The target was a putative Fis-like DNA-binding protein from Gammaproteobacteria; proteins of the Fis family bind DNA through a helix-turn-helix motif. The sequence shown may be only one domain of it.

Target sequence: MKAQPASNGASLNQVVREVVRQYLDDMGSTPPDNLHAFILGEIERPLIATVLEHVGGNQSRAARILGITRATLRNRIQRYDLSG

The site combined a greasy patch with a polar rim. Val19, Tyr23, Leu35 and Phe38 offered hydrophobic surface on helices, Asp25, Asp26 and Glu42 supplied negative charge, and a loop from Gly28 to Asn34 ran alongside. The binder was a 94-residue helical miniprotein.

Starting binder sequence: SPRERVEELLKNMSPEEQARYRKAMAGGEYLKAALFVFPPPPDASDEERERRVSIKVAILEIAEEELPSELSRFLLALYRRGLAALEEKRRAAQ

The two are predicted to dock like this:
């Protein structure tokens, strides 16, 4: 299968799987440092930023759209430095 | 410089790996070079894995200089964390 640039035709599942597989092979028995938080953070950061922009910074509406509590949303805003 | 680091690390790679690296880099295929040219053998030592991850980091640094992308930025960040973990494991074993 030919490697494709980021496009609507490429499966997100396939890209994530390929990167993770290659990385784990590279690390061997050495535990990755916070791999779950790192990978999910790279996805979650632009998601939250985009929803906040959409609602003009209204955290109650953003939390509702995201399906998380306001407390969780505030935690993520601090974690990803989105308060600007 | 990342180019000097790659050249030093390449001395530890097979002639086949060196040739594949040079072909990929000449074609501007920086991510292919970083991800697919230097797979560690399944039984590679932590030291060999550290060397291979080091060369991937240096190649990704070149990629960021020559043809930056969101994917190359992500991979560089990921592999820098991996290198730090390998270095910490080595220091803990000493």
């Amino acid at each position: 299968m030919k490697a494709q640039p980021a496009s609507n035709g490429a499966s997100l599942n396939q890209v994530v799987r390929e990167v993770v597989r290659q990385y784990l092979d590279d690390m061997g028995s050495t535990p990755p440092d916070n791999l779950h938080a790192f990978i999910l953070g790279e996805i979650e950061r632009p998601l939250i930023a985009t929803v906040l922009e959409h609602v003009g910074g209204n955290q109650s509406r953003a939390a509702r759209i995201l399906g998380i509590t306001r407390a969780t949303l505030r935690n993520r805003i601090q974690r990803y430095d989105l308060s600007g | 410089s990342p180019r000097e680091r790659v050249e030093e690390l390449l001395k530890n790679m097979s002639p086949e790996e060196q040739a594949r690296y040079r072909k990929a880099m000449a074609g501007g295929e920086y991510l292919k070079a970083a991800l697919f040219v230097f797979p560690p053998p399944p039984d590679a030592s932590d030291e060999e894995r550290e060397r291979r991850v080091s060369i991937k980091v240096a190649i990704l640094e070149i990629a960021e200089e020559e043809l930056p992308s969101e994917l190359s930025r992500f991979l560089l960040a990921l592999y820098r964390r991996g290198l730090a973990a390998l270095e910490e494991k080595r220091r803990a074993a000493q």

In the starting model, the binder's helix 5 did most of the work. Phe74, Ala77 and Leu78 covered target Phe38, Tyr79 reached Tyr23 and Asp26, and Leu86 lay on Met27 and Thr30. From helix 4, Lys56 paired with Asp26.

Structures and outcomes alike were computed, not measured: each sequence change was judged by how a structure prediction model rated the resulting interface.

### Mutant 1: positions 75, 85 and 86

This mutant carried p.Leu75Tyr, p.Ala85Arg and p.Leu86Met, all on helix 5. Computed binding went up, and it became the best design so far. Ala85 had made only marginal contact with the target; Arg85 packed on Met27 and Thr30 and hydrogen-bonded to the backbone of Pro31. Tyr75 stayed on Val19, and Met86 stayed on Met27 and Thr30. The longer, polar arginine probably suited the loop, though the three replacements were not separated.

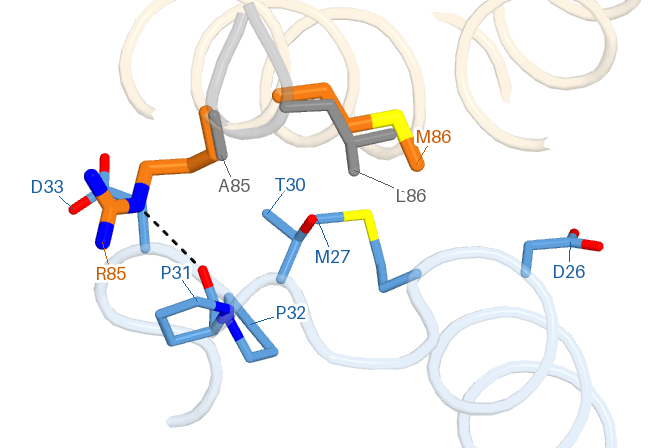
Binder replacements p.Ala85Arg and p.Leu86Met beside target Met27, Thr30 and Pro31, with old side chains gray, new ones orange and target residues blue. Here and below, any dashes link polar atoms that lie close in one sampled model; a bond that most other predictions lack is treated as absent in the text.

### Mutant 2: positions 36, 86 and 89

Here p.Phe36Lys, p.Met86Leu and p.Lys89Arg were combined. Computed binding went down sharply, so the best design so far was kept. Phe36, on helix 3, had packed on target Lys2 and Ala3; Lys36 held no lasting contact. Leu86 kept Met27 and Thr30, while Arg89 gained hydrogen bonding around Ser29 and Thr30. Placing a positive charge near Lys2 may have hurt, despite the richer contacts at position 89.

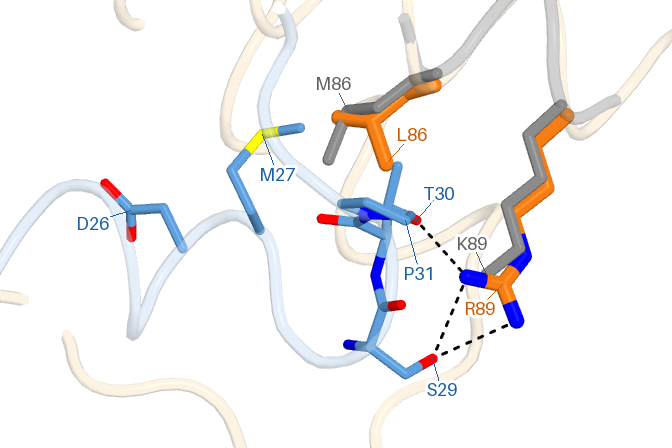
Binder replacements p.Lys89Arg and p.Met86Leu near target Met27, Ser29 and Thr30.

### Mutant 3: positions 53 and 86

The replacements were p.Val53His on helix 4 and p.Met86Gln on helix 5. Together they were predicted to be very harmful, and the mutant was set aside. Val53 had only grazed Asp26, whereas Met86 had packed on Met27 and Thr30. Neither new side chain could be placed reliably, so the model showed no replacement contacts. Exchanging a greasy side chain for a polar one at 86 is a plausible cost, but the pair was not separated.

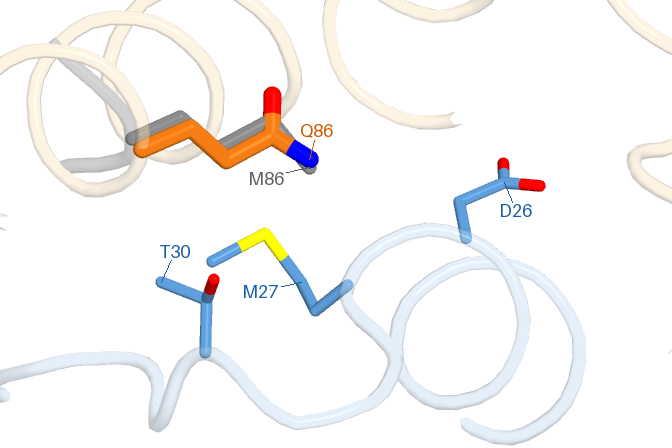
Binder replacement p.Met86Gln near target Asp26, Met27 and Thr30.

### Mutant 4: positions 36 and 74

This mutant joined p.Phe36Leu to p.Phe74Ala. Computed binding went down, and the best design so far stood. Phe74 had packed on Val19, Phe38, Ile39 and Glu42; the small Ala74 kept only Phe38 and Glu42. Leu36 still met Ala3 but lost Lys2. Arg81 also left Phe38 and the backbone of Asp33. Lost side-chain bulk on the greasy patch probably contributed.

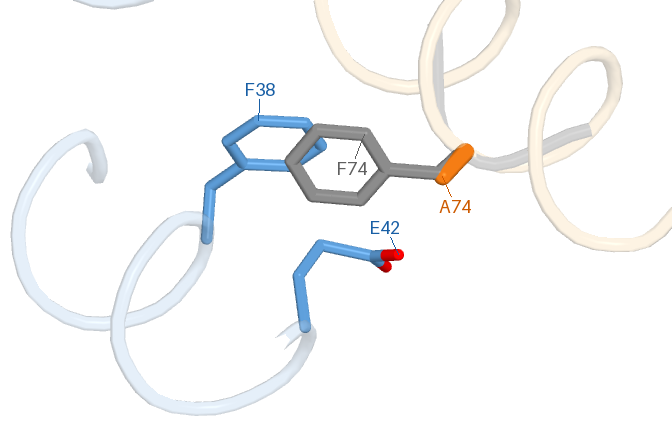
Binder replacement p.Phe74Ala by target Phe38 and Glu42, with the old binder laid onto the new pose.

### Mutant 5: positions 74 and 81

Both replacements, p.Phe74Met and p.Arg81Met, brought methionine into helix 5. The pair was predicted to be helpful and was carried forward. Met74 held Val19, Phe38 and Glu42, giving up only Ile39. Arg81 had formed a salt bridge with Asp33; Met81 gave that up and packed on Asn34 and Phe38. Flexible, greasy side chains seemed to suit the Phe38 surface well enough to offset the lost charge pair.

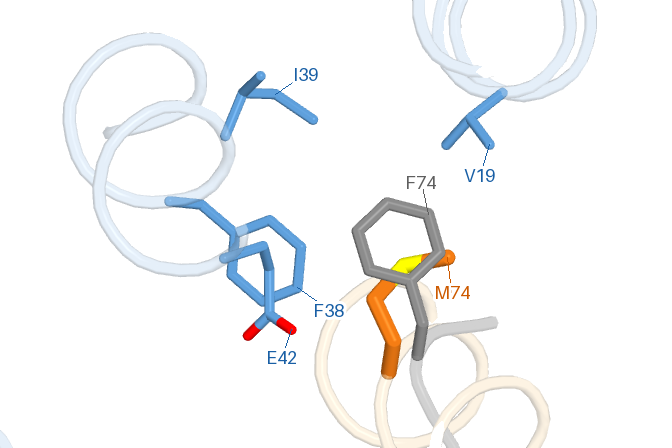
Binder replacement p.Phe74Met against target Val19, Phe38, Ile39 and Glu42.

### Mutant 6: positions 40 and 75

Here p.Pro40Ala, in a loop, accompanied p.Tyr75Leu. Computed binding fell a long way, and the mutant was dropped. Ala40 had little left of Pro40's packing on Asp26. Leu75 still packed on Val19, but Met74 no longer did, and Leu35 lost its packing on Gln22 and its backbone's hydrogen bond there. The contacts do not show which replacement was responsible.

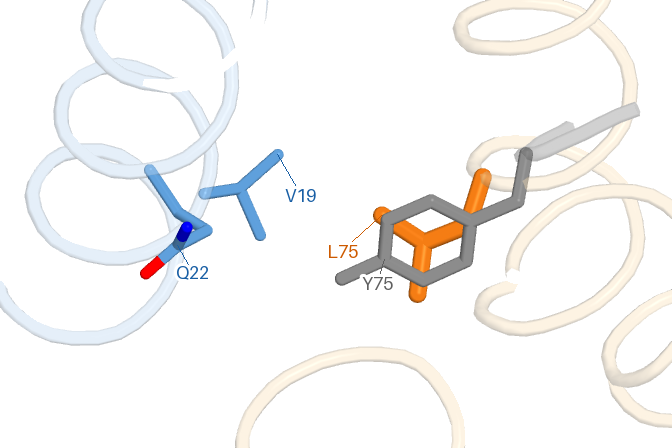
Binder replacement p.Tyr75Leu near target Val19 and Gln22.

### Mutant 7: positions 36 and 64

This mutant paired p.Phe36Tyr with p.Glu64Met. Computed binding rose, making it the best design so far. The contacts barely explained why: Phe36 had brushed Gln22, and Tyr36 brushed Glu18 and Gln22. Position 64, on helix 4, had no lasting target contact before or after. Tyrosine's added polarity may have suited these polar neighbors, but the gain could not be assigned to either replacement.

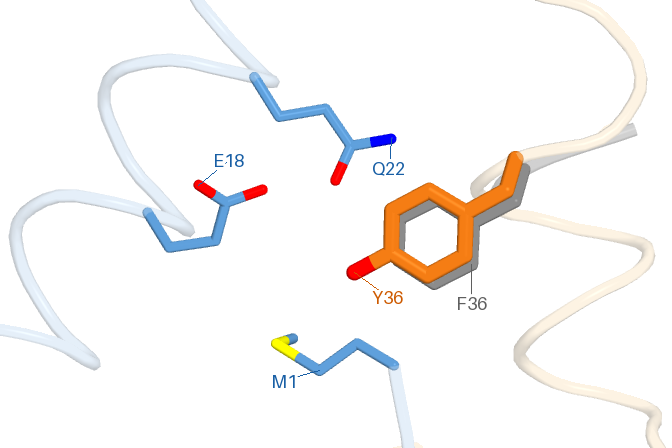
Binder replacement p.Phe36Tyr near target Met1, Glu18 and Gln22.

### Mutant 8: positions 56 and 85

The replacements were p.Lys56Gln and p.Arg85Lys. Together they were predicted to be very harmful, and the mutant was not kept. Lys56 had formed a salt bridge with Asp26; the neutral Gln56 could offer only a hydrogen bond. Lys85 packed on Thr30 but lost Met27 and the backbone of Pro31. The missing charge pair is a likely part of the cost, while Arg49's new contacts did not make up the difference.

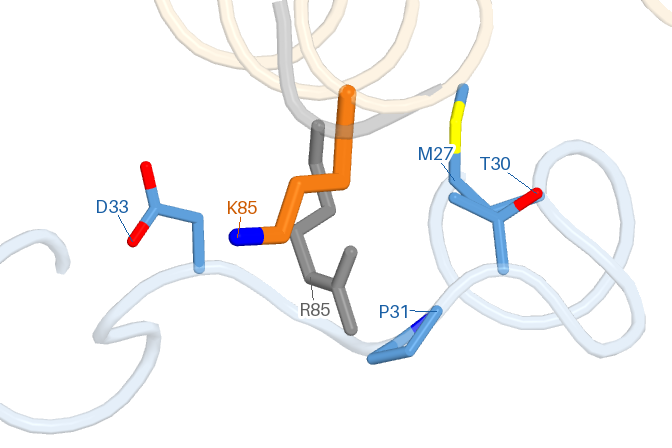
Binder replacement p.Arg85Lys near target Met27, Thr30, Pro31 and Asp33.

### Mutant 9: positions 79 and 86

This mutant enlarged two side chains through p.Tyr79Trp and p.Met86Phe. Computed binding went down, so neither was retained. Yet Trp79 kept Tyr23 and the hydrogen bond to Asp26 and added Gln22, while Phe86 kept Met27 and Thr30. Elsewhere, Asp46 lost its hydrogen bond to Ser29, and Leu35's backbone lost Gln22. The added bulk may have disturbed these neighbors.

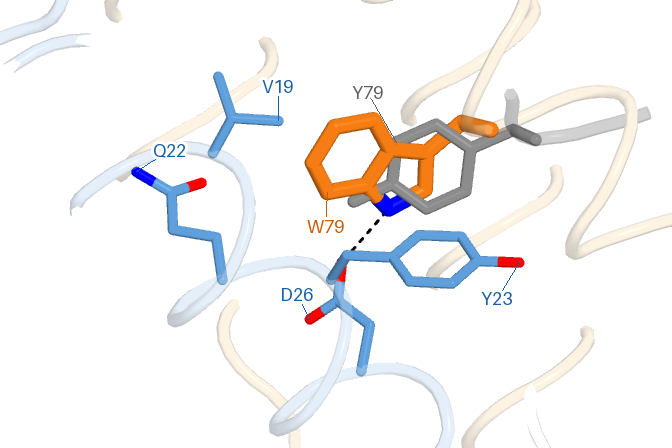
Binder replacement p.Tyr79Trp near target Val19, Gln22, Tyr23 and Asp26.

### Mutant 10: positions 36 and 40

Here p.Tyr36Phe restored an earlier residue alongside p.Pro40Arg. The combination was predicted to be harmful, leaving the best design so far in place. Phe36 touched Glu18 and Gln22 as lightly as Tyr36 had. Arg40 packed on Asp25 and hydrogen-bonded to its backbone, where Pro40 had made only slight contact. The gained contacts therefore do not explain the decline.

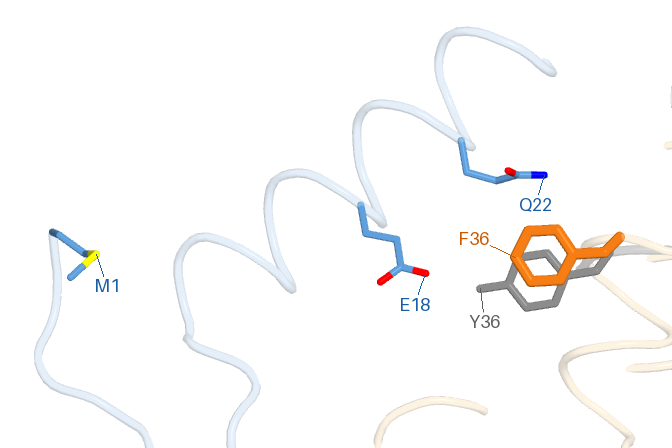
Binder replacement p.Tyr36Phe near target Met1, Glu18 and Gln22.

### Mutant 11: positions 78 and 86

The replacements were p.Leu78Phe and p.Met86Ser. Computed binding dropped severely, and the mutant was rejected. Leu78 had sat on Tyr23 and Phe38, and Met86 on Met27 and Thr30. Neither new residue had a dependable modelled position. Serine is small and polar, so lost greasy contact at 86 is one possible cause; the share due to Phe78 remained unknown.

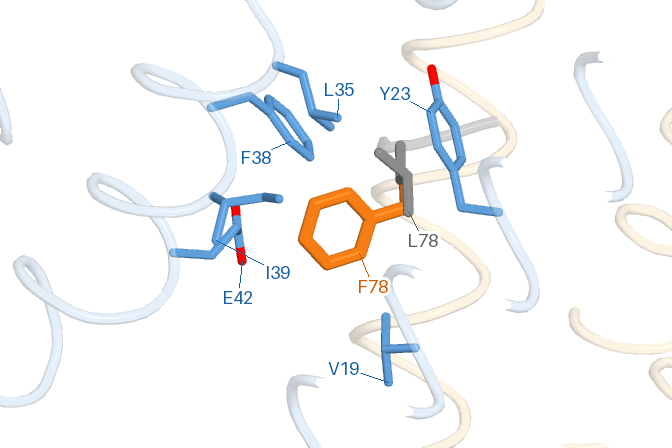
Binder replacement p.Leu78Phe near target Val19, Tyr23, Leu35 and Phe38.

### Mutant 12: positions 36, 40 and 59

This mutant carried p.Tyr36Phe, p.Pro40Arg and p.Ile59Thr. Computed binding again went down, and the best design so far was unchanged. Arg40 formed a salt bridge with Asp25 but also lay near the like-charged Arg21. Position 59 had no lasting target contact in either form. Lys56 stopped packing on Asp26, and Arg85 left Met27. Those losses may have outweighed the new charge pair.

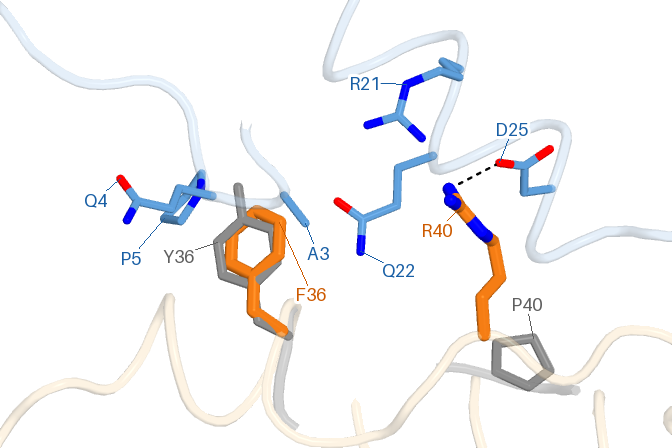
Binder replacements p.Pro40Arg and p.Tyr36Phe near target Arg21, Gln22 and Asp25, with the old binder laid onto the new pose.

### Mutant 13: positions 81 and 86

Here p.Met81Leu was joined by p.Met86Tyr. The pair was predicted to be very harmful and went no further. Leu81 kept Phe38 but lost Asn34. Tyr86 kept Met27 and Thr30 and even added hydrogen bonds to both, through Met27's backbone. Meanwhile Asp46 and Lys89 lost their hydrogen bonds to Ser29. The bulkier Tyr86 may have disturbed the loop contacts.

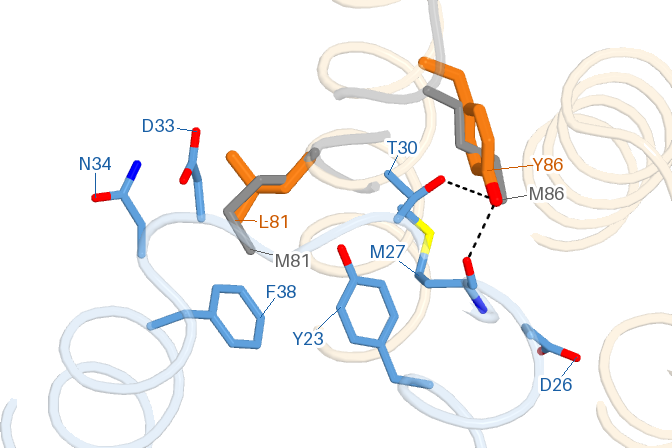
Binder replacements p.Met86Tyr and p.Met81Leu near target Met27, Thr30, Asn34 and Phe38.

### Mutant 14: positions 73, 77 and 79

Three helix 5 replacements came together: p.Arg73Glu, p.Ala77Met and p.Tyr79Glu. Computed binding collapsed, and the mutant was discarded. Arg73 had paired with Glu42, Ala77 had packed on Phe38, and Tyr79 had met Tyr23 and Asp26. None of the new side chains was placed with confidence. Glutamates at 73 and 79 would face acidic Glu42 and Asp26, so charge repulsion is a reasonable inference.

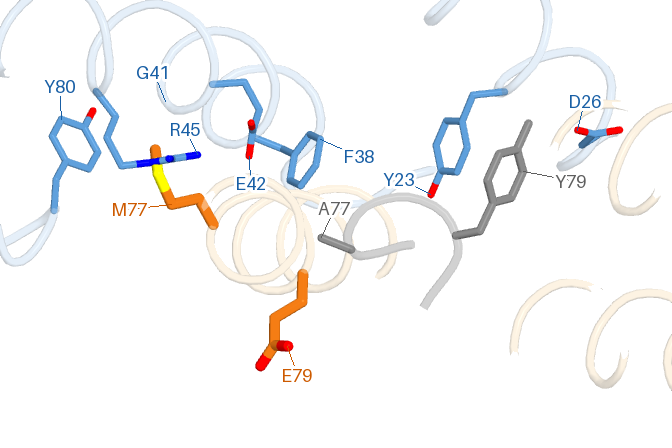
Binder replacements p.Tyr79Glu and p.Ala77Met near target Tyr23, Asp26 and Phe38, with the mutant laid onto the earlier design's pose.

### Mutant 15: positions 46, 77 and 78

This mutant combined p.Asp46Tyr, p.Ala77Gly and p.Leu78Met. It was predicted to be very harmful, so the best design so far persisted. Asp46, on helix 4, lost its hydrogen bond to Ser29, and Tyr46 only skimmed Thr30. Gly77 barely met Phe38, although Met78 kept Tyr23 and Phe38 and added Val19. Glycine can loosen a helix, which may have contributed.

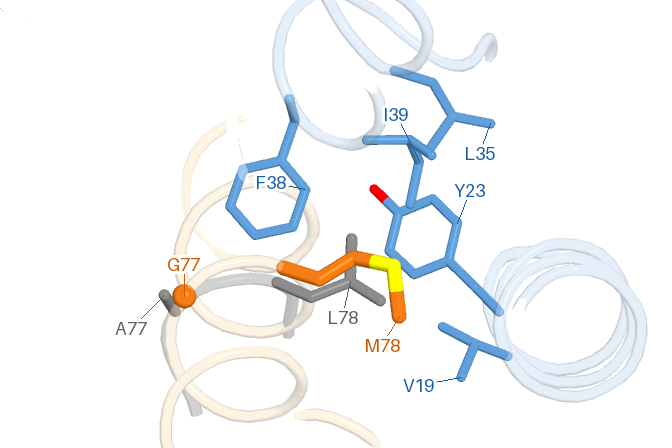
Binder replacements p.Leu78Met and p.Ala77Gly near target Val19, Tyr23 and Phe38.

### Mutant 16: positions 74 and 81

The replacements were p.Met74Ile and p.Met81Ala. Computed binding went down steeply, and neither was adopted. Ile74 held Phe38 and Glu42 but lost Val19. Ala81 lost its packing on Asn34 and Phe38, leaving a faint contact with Tyr23. Reduced side-chain reach probably mattered, though the pair cannot be divided.

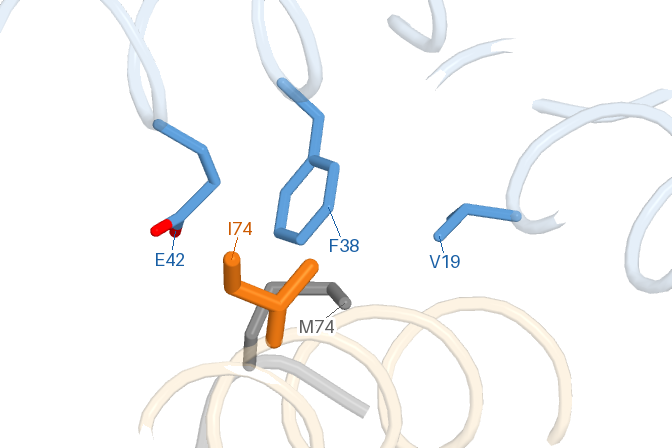
Binder replacement p.Met74Ile near target Val19, Phe38 and Glu42.

### Mutant 17: positions 46, 79 and 81

Here p.Asp46Ile, p.Tyr79Arg and p.Met81Val were made together. The result was predicted to be very harmful, and the mutant was not carried forward. The previous residues had supplied a hydrogen bond to Ser29, contacts with Tyr23 and Asp26, and packing on Asn34 and Phe38. No new side chain had a trustworthy position. Losing tyrosine's aromatic ring beside Tyr23 may have contributed.

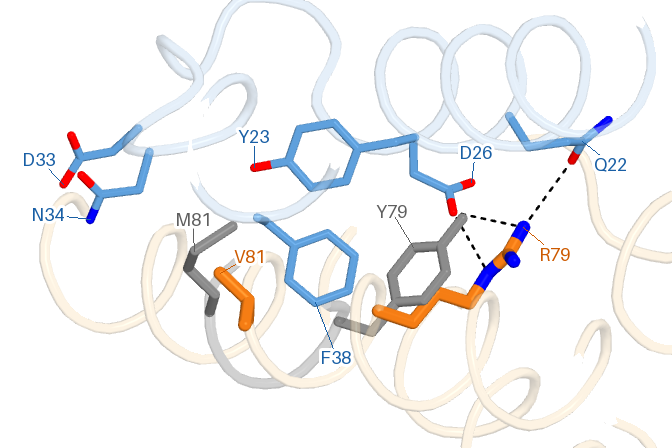
Binder replacements p.Tyr79Arg and p.Met81Val near target Tyr23, Asp26, Asn34 and Phe38.

### The best design overall

Mutant 7 finished as the best design, with computed binding far above the start. It carried Tyr36, Met64, Met74, Tyr75, Met81, Arg85 and Met86.

Final binder sequence: SPRERVEELLKNMSPEEQARYRKAMAGGEYLKAALYVFPPPPDASDEERERRVSIKVAILEIAMEELPSELSRMYLALYRMGLARMEEKRRAAQ

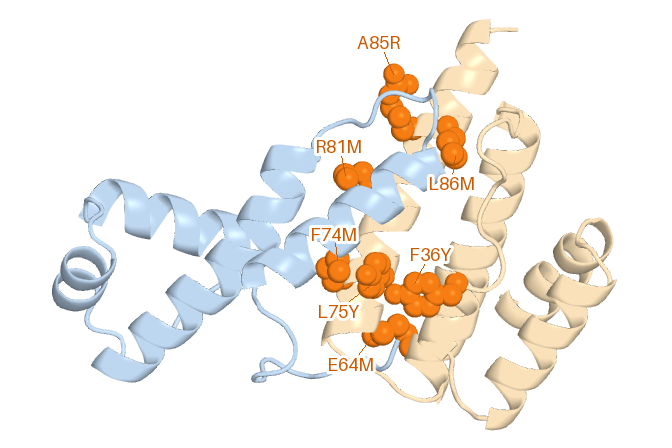
The whole final complex, with the target pale blue, the binder pale orange and the side chains that differ from the start as orange spheres.

### What this target wants from a binder

The predictions favored a greasy helix 5 face against Val19, Tyr23 and Phe38: methionine at 74 and 81, alanine at 77 and leucine at 78. Met86 suited Met27 and Thr30; every mutant that replaced it fared worse, whether the newcomer was polar, aromatic or leucine. Tyr79 was likewise favored beside Tyr23 and Asp26, and Tyr75 over leucine on Val19.

Around this core, the predictions favored charge and polarity that match the target: Arg73 toward Glu42, Lys56 toward Asp26, Asp46 toward Ser29, and Arg85 along the loop. Tyr36 and Pro40 were also preferred, for reasons the contacts left unclear.

They spoke against acidic residues facing Glu42 and Asp26, shortened side chains over Phe38, and trusting an added hydrogen bond or salt bridge by itself. Every mutant combined replacements, so these remain preferences of whole combinations, not proven effects of single residues.